# Fitting a nanobody to a cupin surface

Let's begin with a tryptophan. Its broad indole ring sits in a loop of our target, a mannose-6-phosphate isomerase-like protein of the cupin superfamily, from Actinomycetes. The structures here are modelled, so take every effect on binding as a prediction, not a measurement.

Our target: MTDVRPATEALRAQPEPFRWDGVDELVYKEHDTTFRGVTRRVLFGAGDGQAVEVRYFEVAPGGWTTLEHHEHTHQVVVLRGSGAALVQDRVVPLQQHDLVFVPAWAWHQFRATGDEPLGFQCIVPLDRDRPMLPDEAEYAALTAAPEVAAFVRR

Our starting nanobody: AVQLQASGGGFVQPGGSLRLSCAASGFTFLIYPMGWFRQAPGKEREFVSAIYPPPGSTYYADSVKGRFTISRDNSKNTVYLQMNSLRAEDTATYYCARFNFARYFDPPSPESYDVWGQGTQVTVSS

A model of the two together, with the target as the first chain:
């Protein structure tokens, strides 16, 4: 029983693309209807000397992350594939190496739209609030814009 | 058209109270943070307070903490500023504003806001 991850090796090689030695694939979330085809990997986290968690998310073709918002921000680097993201009221296309900033309380969702997985690195604080799903009034407010309505999945 | 209509200003004695209202229309108010700024003649516009959408995190300039309370009524598309223990230095035109997610700065920066109301005058004098 520990609250801290095992010590991180100086190098963790990548024997397969986007699969690192010593990095486990984790269950993304327990709510099946809020996402589709998403896995999570913690690249750096508790015990690594910074107050952040660095995650790699992979979204299968046709998949999507949970539509949510929260106080903590996301700092995102797209590492593979293509897709699009909702950030509040804008749907932006994503290509490899694009940078995405998700401001505090902006509604957001990432979707894989190409034939290969969308993979992105995401940096968040270790000490962070829990994500919140839209209630019916919030969902109606978001989907009042046709572009957003066409994009979002629940 | 996106519009913000501030009201509730007036003349008040030091130590008194006022409540400002800002009615919003033309956008989905529920999902936007809102702010209050103020400007006295000859001075730069100064951040007063901001409120995020539910659950409703709030922020205050140090000069107003403990005296002013920001709130929102999402059913009326209205943000409020309750001003208590008013002082002469609170005299200013008060503006409400809508946060601009597309050009994110921190809440105290006026560049973080893309729509501004016309303002309402608050005068604190004996």
């Amino acid at each position: 029983m520990t609250d801290v991850r095992p010590a991180t090796e100086a190098l963790r090689a990548q024997p397969e693309p986007f699969r690192w030695d010593g990095v486990d694939e984790l269950v993304y979330k327990e709510h099946d209807t809020t996402f589709r085809g998403v896995t999570r990997r913690v690249l750096f986290g508790a015990g690594d000397g910074q107050a952040v968690e660095v995650r790699y998310f992979e979204v299968a073709p046709g998949g999507w992350t949970t539509l949510e918002h929260h106080e903590h921000t996301h700092q995102v680097v797209v590492l593979r594939g293509s897709g699009a993201a909702l950030v509040q009221d804008r749907v932006v296309p994503l290509q490899q190496h694009d940078l995405v900033f998700v401001p505090a309380w902006a509604w957001h969702q990432f979707r894989a739209t190409g034939d290969e997985p969308l993979g992105f690195q995401c940096i968040v604080p270790l000490d962070r609030d829990r994500p919140m799903l839209p209630d019916e009034a919030e969902y109606a407010a978001l989907t009042a814009a046709p572009e957003v309505a066409a994009f979002v999945r629940r | 058209a996106v519009q913000l209509q501030a009201s509730g200003g007036g003349f008040v004695q030091p130590g008194g109270s006022l409540r400002l209202s800002c009615a919003a229309s033309g956008f989905t108010f529920l999902i936007y943070p809102m702010g209050w700024f103020r400007q006295a003649p000859g001075k730069e516009r100064e951040f007063v307070s901001a409120i995020y959408p539910p659950p409703g995190s709030t922020y205050y300039a140090d000069s107003v903490k403990g005296r002013f309370t920001i709130s929102r009524d999402n059913s009326k598309n209205t943000v409020y500023l309750q001003m208590n223990s008013l002082r002469a230095e609170d005299t200013a035109t008060y503006y409400c504003a809508r946060f601009n997610f597309a050009r994110y700065f921190d809440p105290p920066s006026p560049e973080s806001y893309d729509v501004w109301g016309q303002g309402t005058q608050v005068t604190v004098s004996s």

Numbering runs sequentially along each chain, with no antibody scheme. That tryptophan is target Trp105, and it meets the binder's Tyr52 and Pro55 from CDR2 and Phe101 from CDR3. The binder's CDR1 lies against a target helix around Ala141 and a target loop carrying Gln88 and Asp89. Each mutation alters the binder, starting from the best version so far, our working design.

## Design 1: Leu30→Thr + Pro54→Ile

Make these two mutations, and predicted recognition deteriorates sharply. Leu30 had rested on the target helix, while Pro54 only grazed target His69, Trp105 and Glu138. The variant cannot be placed reliably, and we cannot apportion the blame.

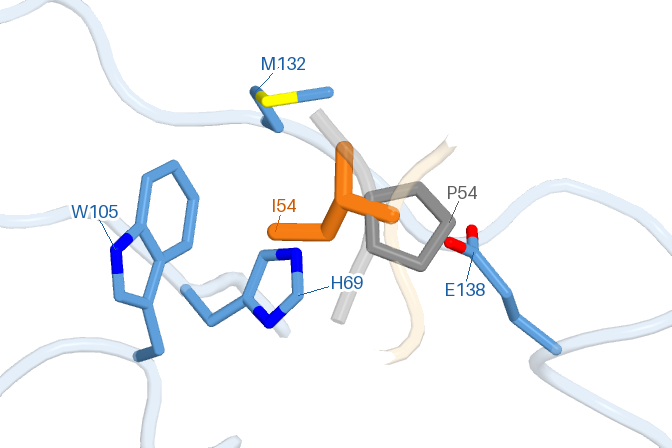
Pro54→Ile, old side chain gray and new orange, with target His69, Trp105, Met132 and Glu138 in blue. Throughout, dashed lines are the polar contacts of just the one model drawn; the text goes by what most predictions agree on, which may be fewer bonds.

## Design 2: Tyr52→Phe + Phe101→Val

All told, this variant is expected to bind far more weakly. Both original rings touched target Trp105. One loses its hydroxyl, the other gives way to a small branched group, and no dependable binding geometry emerges.

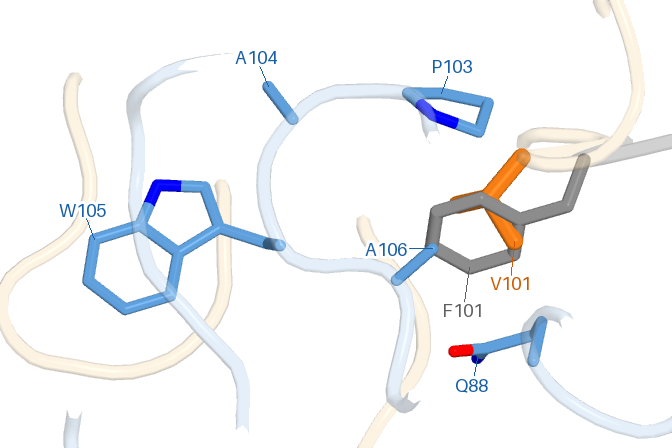
Phe101→Val beside target Gln88 and Pro103 through Ala106.

## Design 3: Ile31→Leu

With Ile31→Leu, the modelled complex holds about as before. The hydrogen bond to target Gln88 survives, as befits a backbone interaction, and leucine still covers target Ala141 and Leu142. Its contact with target Trp107 disappears, as does binder Leu30's with Ala141. We keep isoleucine.

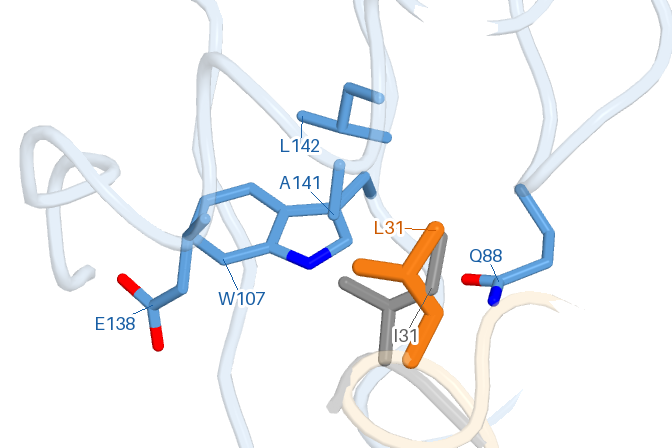
Ile31→Leu among target Gln88, Trp107, Ala141 and Leu142.

## Design 4: Phe101→Thr

The predicted outcome for Phe101→Thr, against the working design, is a large loss. The phenyl ring had nestled against target Gln88, Pro103, Trp105 and Ala106. Small, polar threonine probably cannot fill that space, and the binder finds no convincing placement.

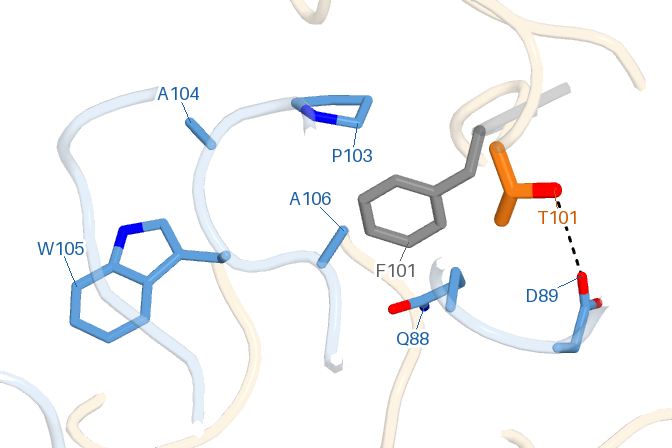
Phe101→Thr with target Gln88, Pro103, Trp105 and Ala106.

## Design 5: Phe101→Arg

Next is Phe101→Arg. The computed verdict: a heavy loss. Again there is no trustworthy pose. Arginine has bulk, but its flexible, charged side chain presumably suits this largely nonpolar patch poorly.

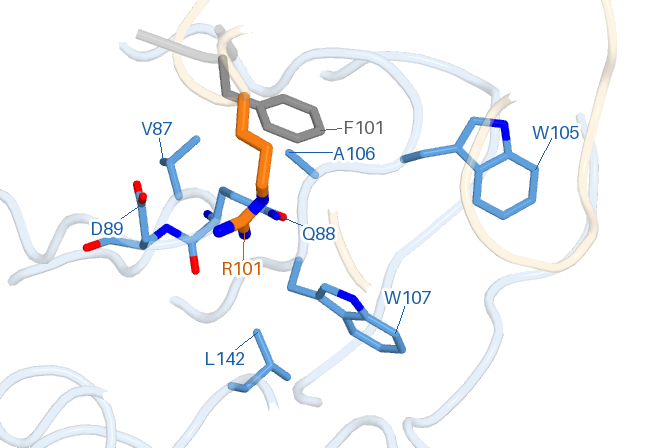
Phe101→Arg laid onto the earlier pose, near target Gln88, Asp89, Trp105 and Trp107.

## Design 6: Met34→Ile + Tyr104→Pro

For this pair, predicted affinity is higher than the working design's. Binder position 34, in CDR1, has no lasting target contact either way. In CDR3, proline touches the target's own Phe101 and Pro103, just as tyrosine did. Loop stiffening or better internal packing could be responsible, but neither mutation is tested alone. Both carry forward.

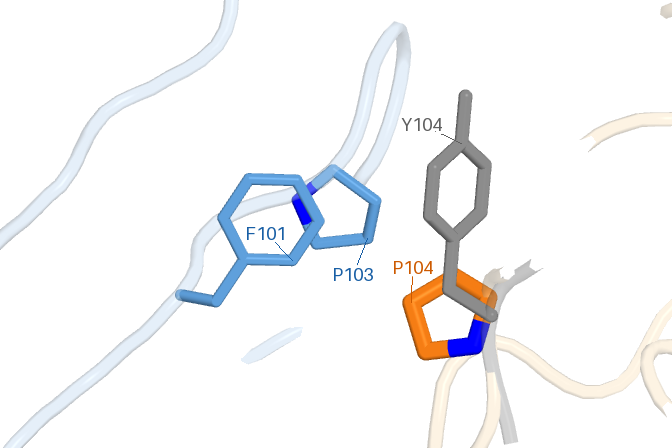
Tyr104→Pro against target Phe101 and Pro103.

## Design 7: Asp106→Gly

Should we make Asp106→Gly, recognition is predicted to improve. Contacts don't explain this, since neither residue steadily touches the target. Perhaps CDR3 benefits from shedding a charge or gaining backbone freedom. Glycine joins the working design.

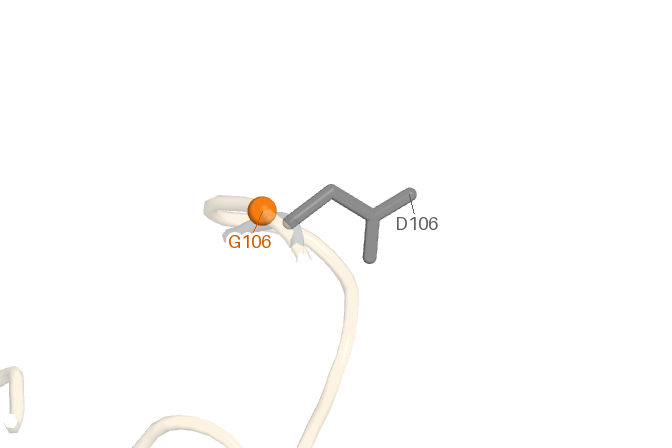
Asp106→Gly, with no target residue close enough to draw.

## Design 8: Pro54→Ser + Phe101→Tyr

Taken together, these mutations give much weaker predicted binding. Serine gains a hydrogen bond to target Glu138, and tyrosine keeps phenylalanine's packing partners. Notice that the contacts alone give no warning.

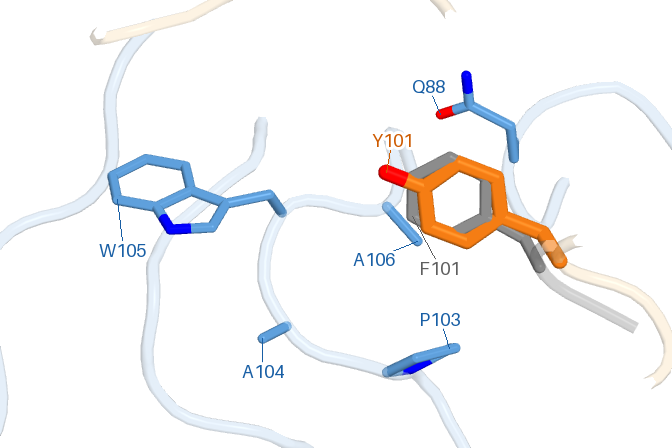
Phe101→Tyr beside target Gln88, Pro103, Trp105 and Ala106.

## Design 9: Phe101→Tyr

Owing to Phe101→Tyr alone, the modelled complex weakens. The ring keeps its neighbours, and binder Ser57 even gains a hydrogen bond to target Trp105. The added hydroxyl may be costly to bury. The drop is smaller than in design 8, suggesting that Ser54 added harm there.

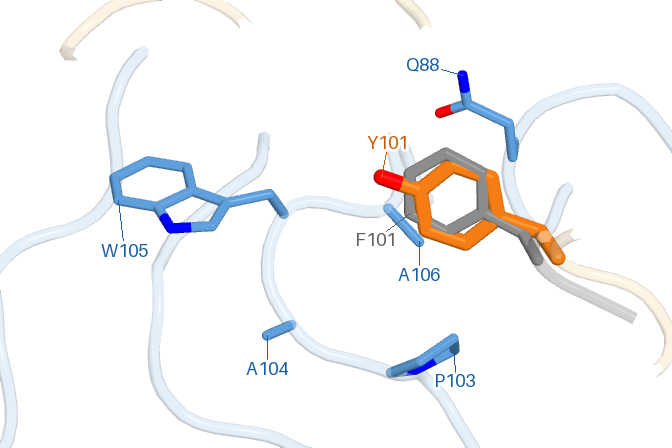
Phe101→Tyr with target Gln88 and Pro103 through Ala106.

## Design 10: Phe99→Leu

Compared with the working design, the computed result for Phe99→Leu is a loss. Neither side chain at this CDR3 position holds a target contact, yet binder Pro104 loses touch with target Pro103. We can infer that the ring helps support the loop.

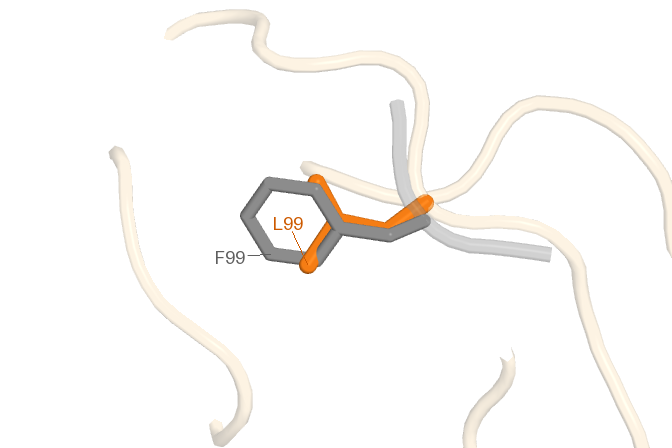
Phe99→Leu, with no target residue in drawing range.

## Design 11: Thr28→Ile + Tyr32→Thr

Now two CDR1 mutations. The predicted verdict: a large loss. Ile28 still touches target Ala141, but Thr32 gives up tyrosine's packing against target Gln88 and its hydrogen bond to target Asp89. Binder Ile31 also slips off Ala141. The missing ring is a plausible cause, though it isn't isolated.

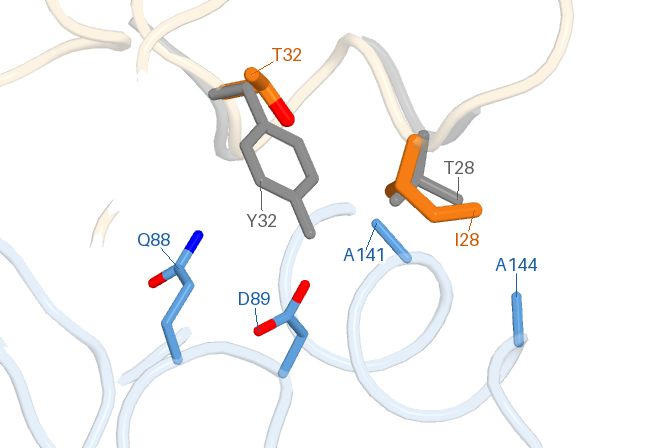
Thr28→Ile + Tyr32→Thr with target Gln88, Asp89, Ala141 and Ala144.

## Design 12: Tyr32→Phe

For Tyr32→Phe, expected affinity is similar to the working design's. Phenylalanine loses the hydrogen bond but lies against target Gln88 and Asp89, so the ring seems to matter more than the hydroxyl. Tyrosine stays.

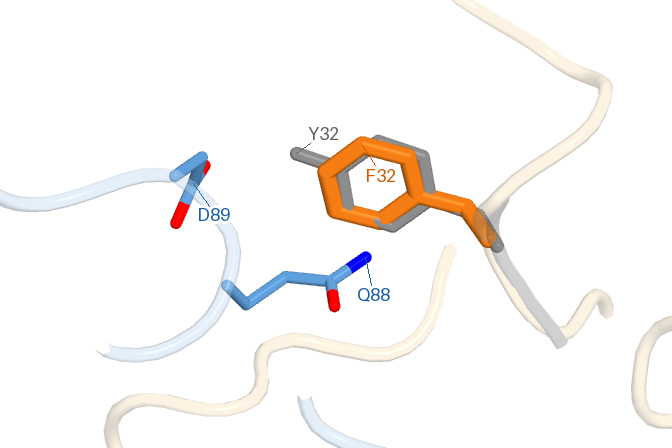
Tyr32→Phe beside target Gln88 and Asp89.

## Design 13: Ile31→Val + Pro54→Asn

Introduce this pair, and predicted recognition continues essentially unaltered. Valine keeps the backbone bond and helix contacts, adding target Glu138. Asparagine hydrogen-bonds to Glu138 and, through the backbone, to target His69. Those bonds may only repay the cost of displacing water. Neither mutation is kept.

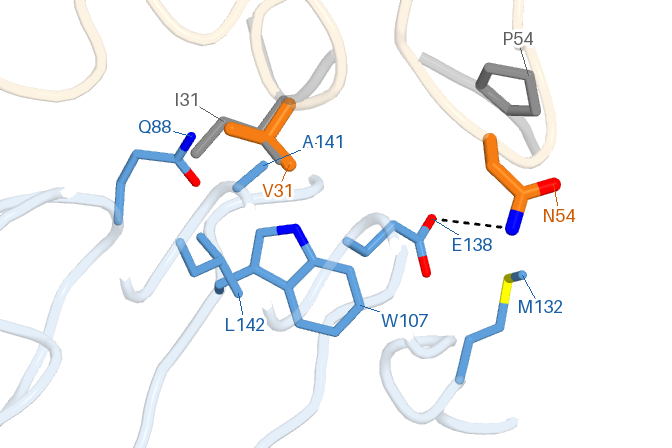
Ile31→Val + Pro54→Asn among target Gln88, Glu138, Ala141 and Leu142.

## Design 14: Thr28→Pro

All told, the Thr28→Pro variant is predicted to bind more strongly. Both residues rest on target Ala141, so no new partner accounts for it. Proline restricts the backbone and may hold CDR1 in a helpful shape. We carry it forward.

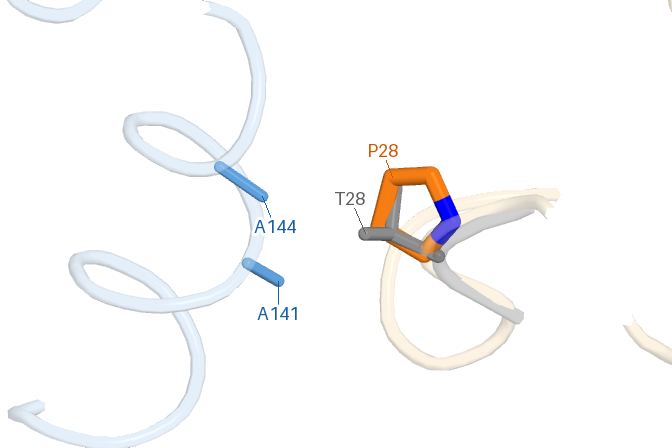
Thr28→Pro near target Ala141 and Ala144.

## Design 15: Phe99→Leu

With Phe99→Leu on this newer background, the modelled complex weakens. Binder Pro104 again parts from target Pro103, and binder Leu30 now loses target Ala141. That reinforces the case for an indirect, supporting role.

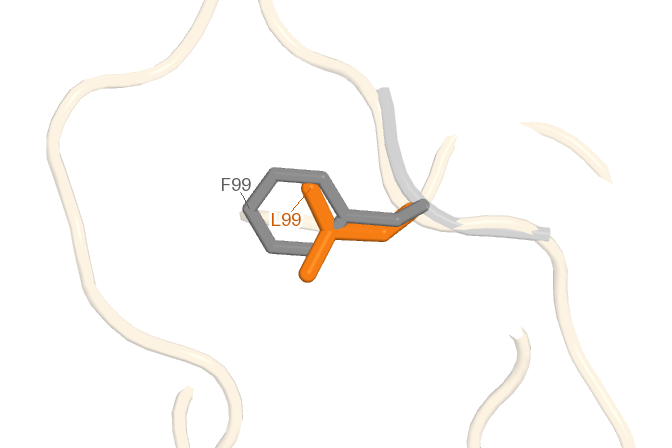
Phe99→Leu, without any target residue near enough to show.

## Design 16: Tyr52→Leu

The expected outcome for Tyr52→Leu, relative to the working design, is a steep loss. Leucine still reaches target Trp105, but probably cannot match a flat aromatic ring's fit against the indole.

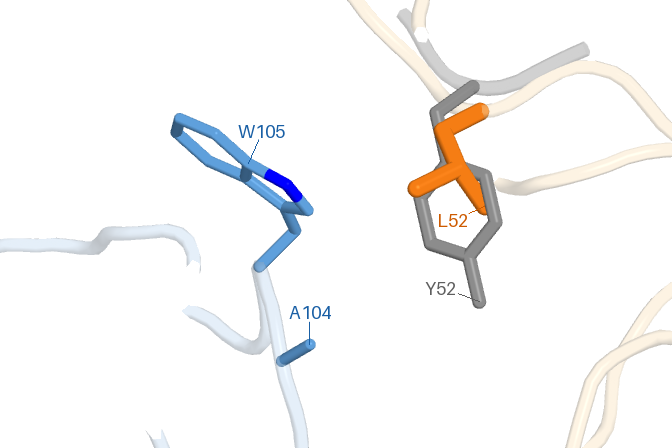
Tyr52→Leu beside target Ala104 and Trp105.

## Design 17: Leu30→Ile

Consider Leu30→Ile. The computed verdict: neutral. Both isomers cover Ala137, Glu138 and Ala141 on the target helix, which appears tolerant of either branching pattern. Leucine remains.

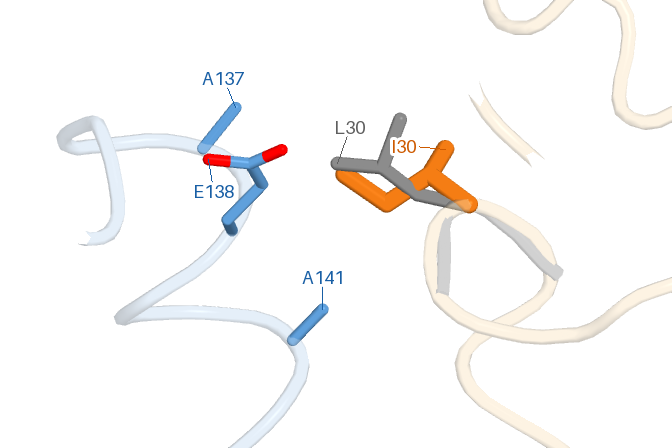
Leu30→Ile against target Ala137, Glu138 and Ala141.

## What this target wants

Our best design carries Thr28→Pro + Met34→Ile + Tyr104→Pro + Asp106→Gly. It has a confidently modelled interface and is predicted to bind far better than the start.

Its sequence: AVQLQASGGGFVQPGGSLRLSCAASGFPFLIYPIGWFRQAPGKEREFVSAIYPPPGSTYYADSVKGRFTISRDNSKNTVYLQMNSLRAEDTATYYCARFNFARPFGPPSPESYDVWGQGTQVTVSS

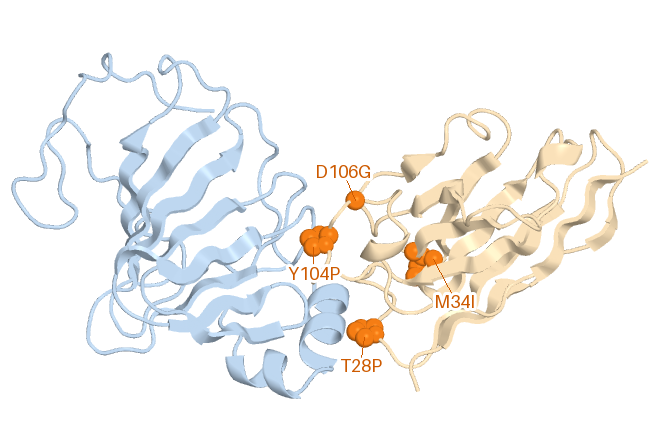
The final complex, target pale blue and binder pale orange, with side chains that differ from the start as orange spheres.

The predictions favor aromatic rings around target Trp105. Binder position 101 prefers phenylalanine over threonine, arginine and even tyrosine, while position 52 prefers tyrosine to leucine. Binder Pro55 also contacts this patch, though it goes untested.

Along the target helix, they favor aliphatic side chains at binder positions 30 and 31, with some latitude in shape. Beside target Gln88 and Asp89, either tyrosine or phenylalanine serves at binder position 32.

The predicted gains seem to come from shaping the binder's loops: Pro28, Gly106, and Ile34 together with Pro104, which sits against target Phe101 and Pro103. On this evidence, avoid trimming the interface rings at 32, 52 and 101 or the binder's supporting Phe99, and don't count on an extra hydrogen bond to improve a design.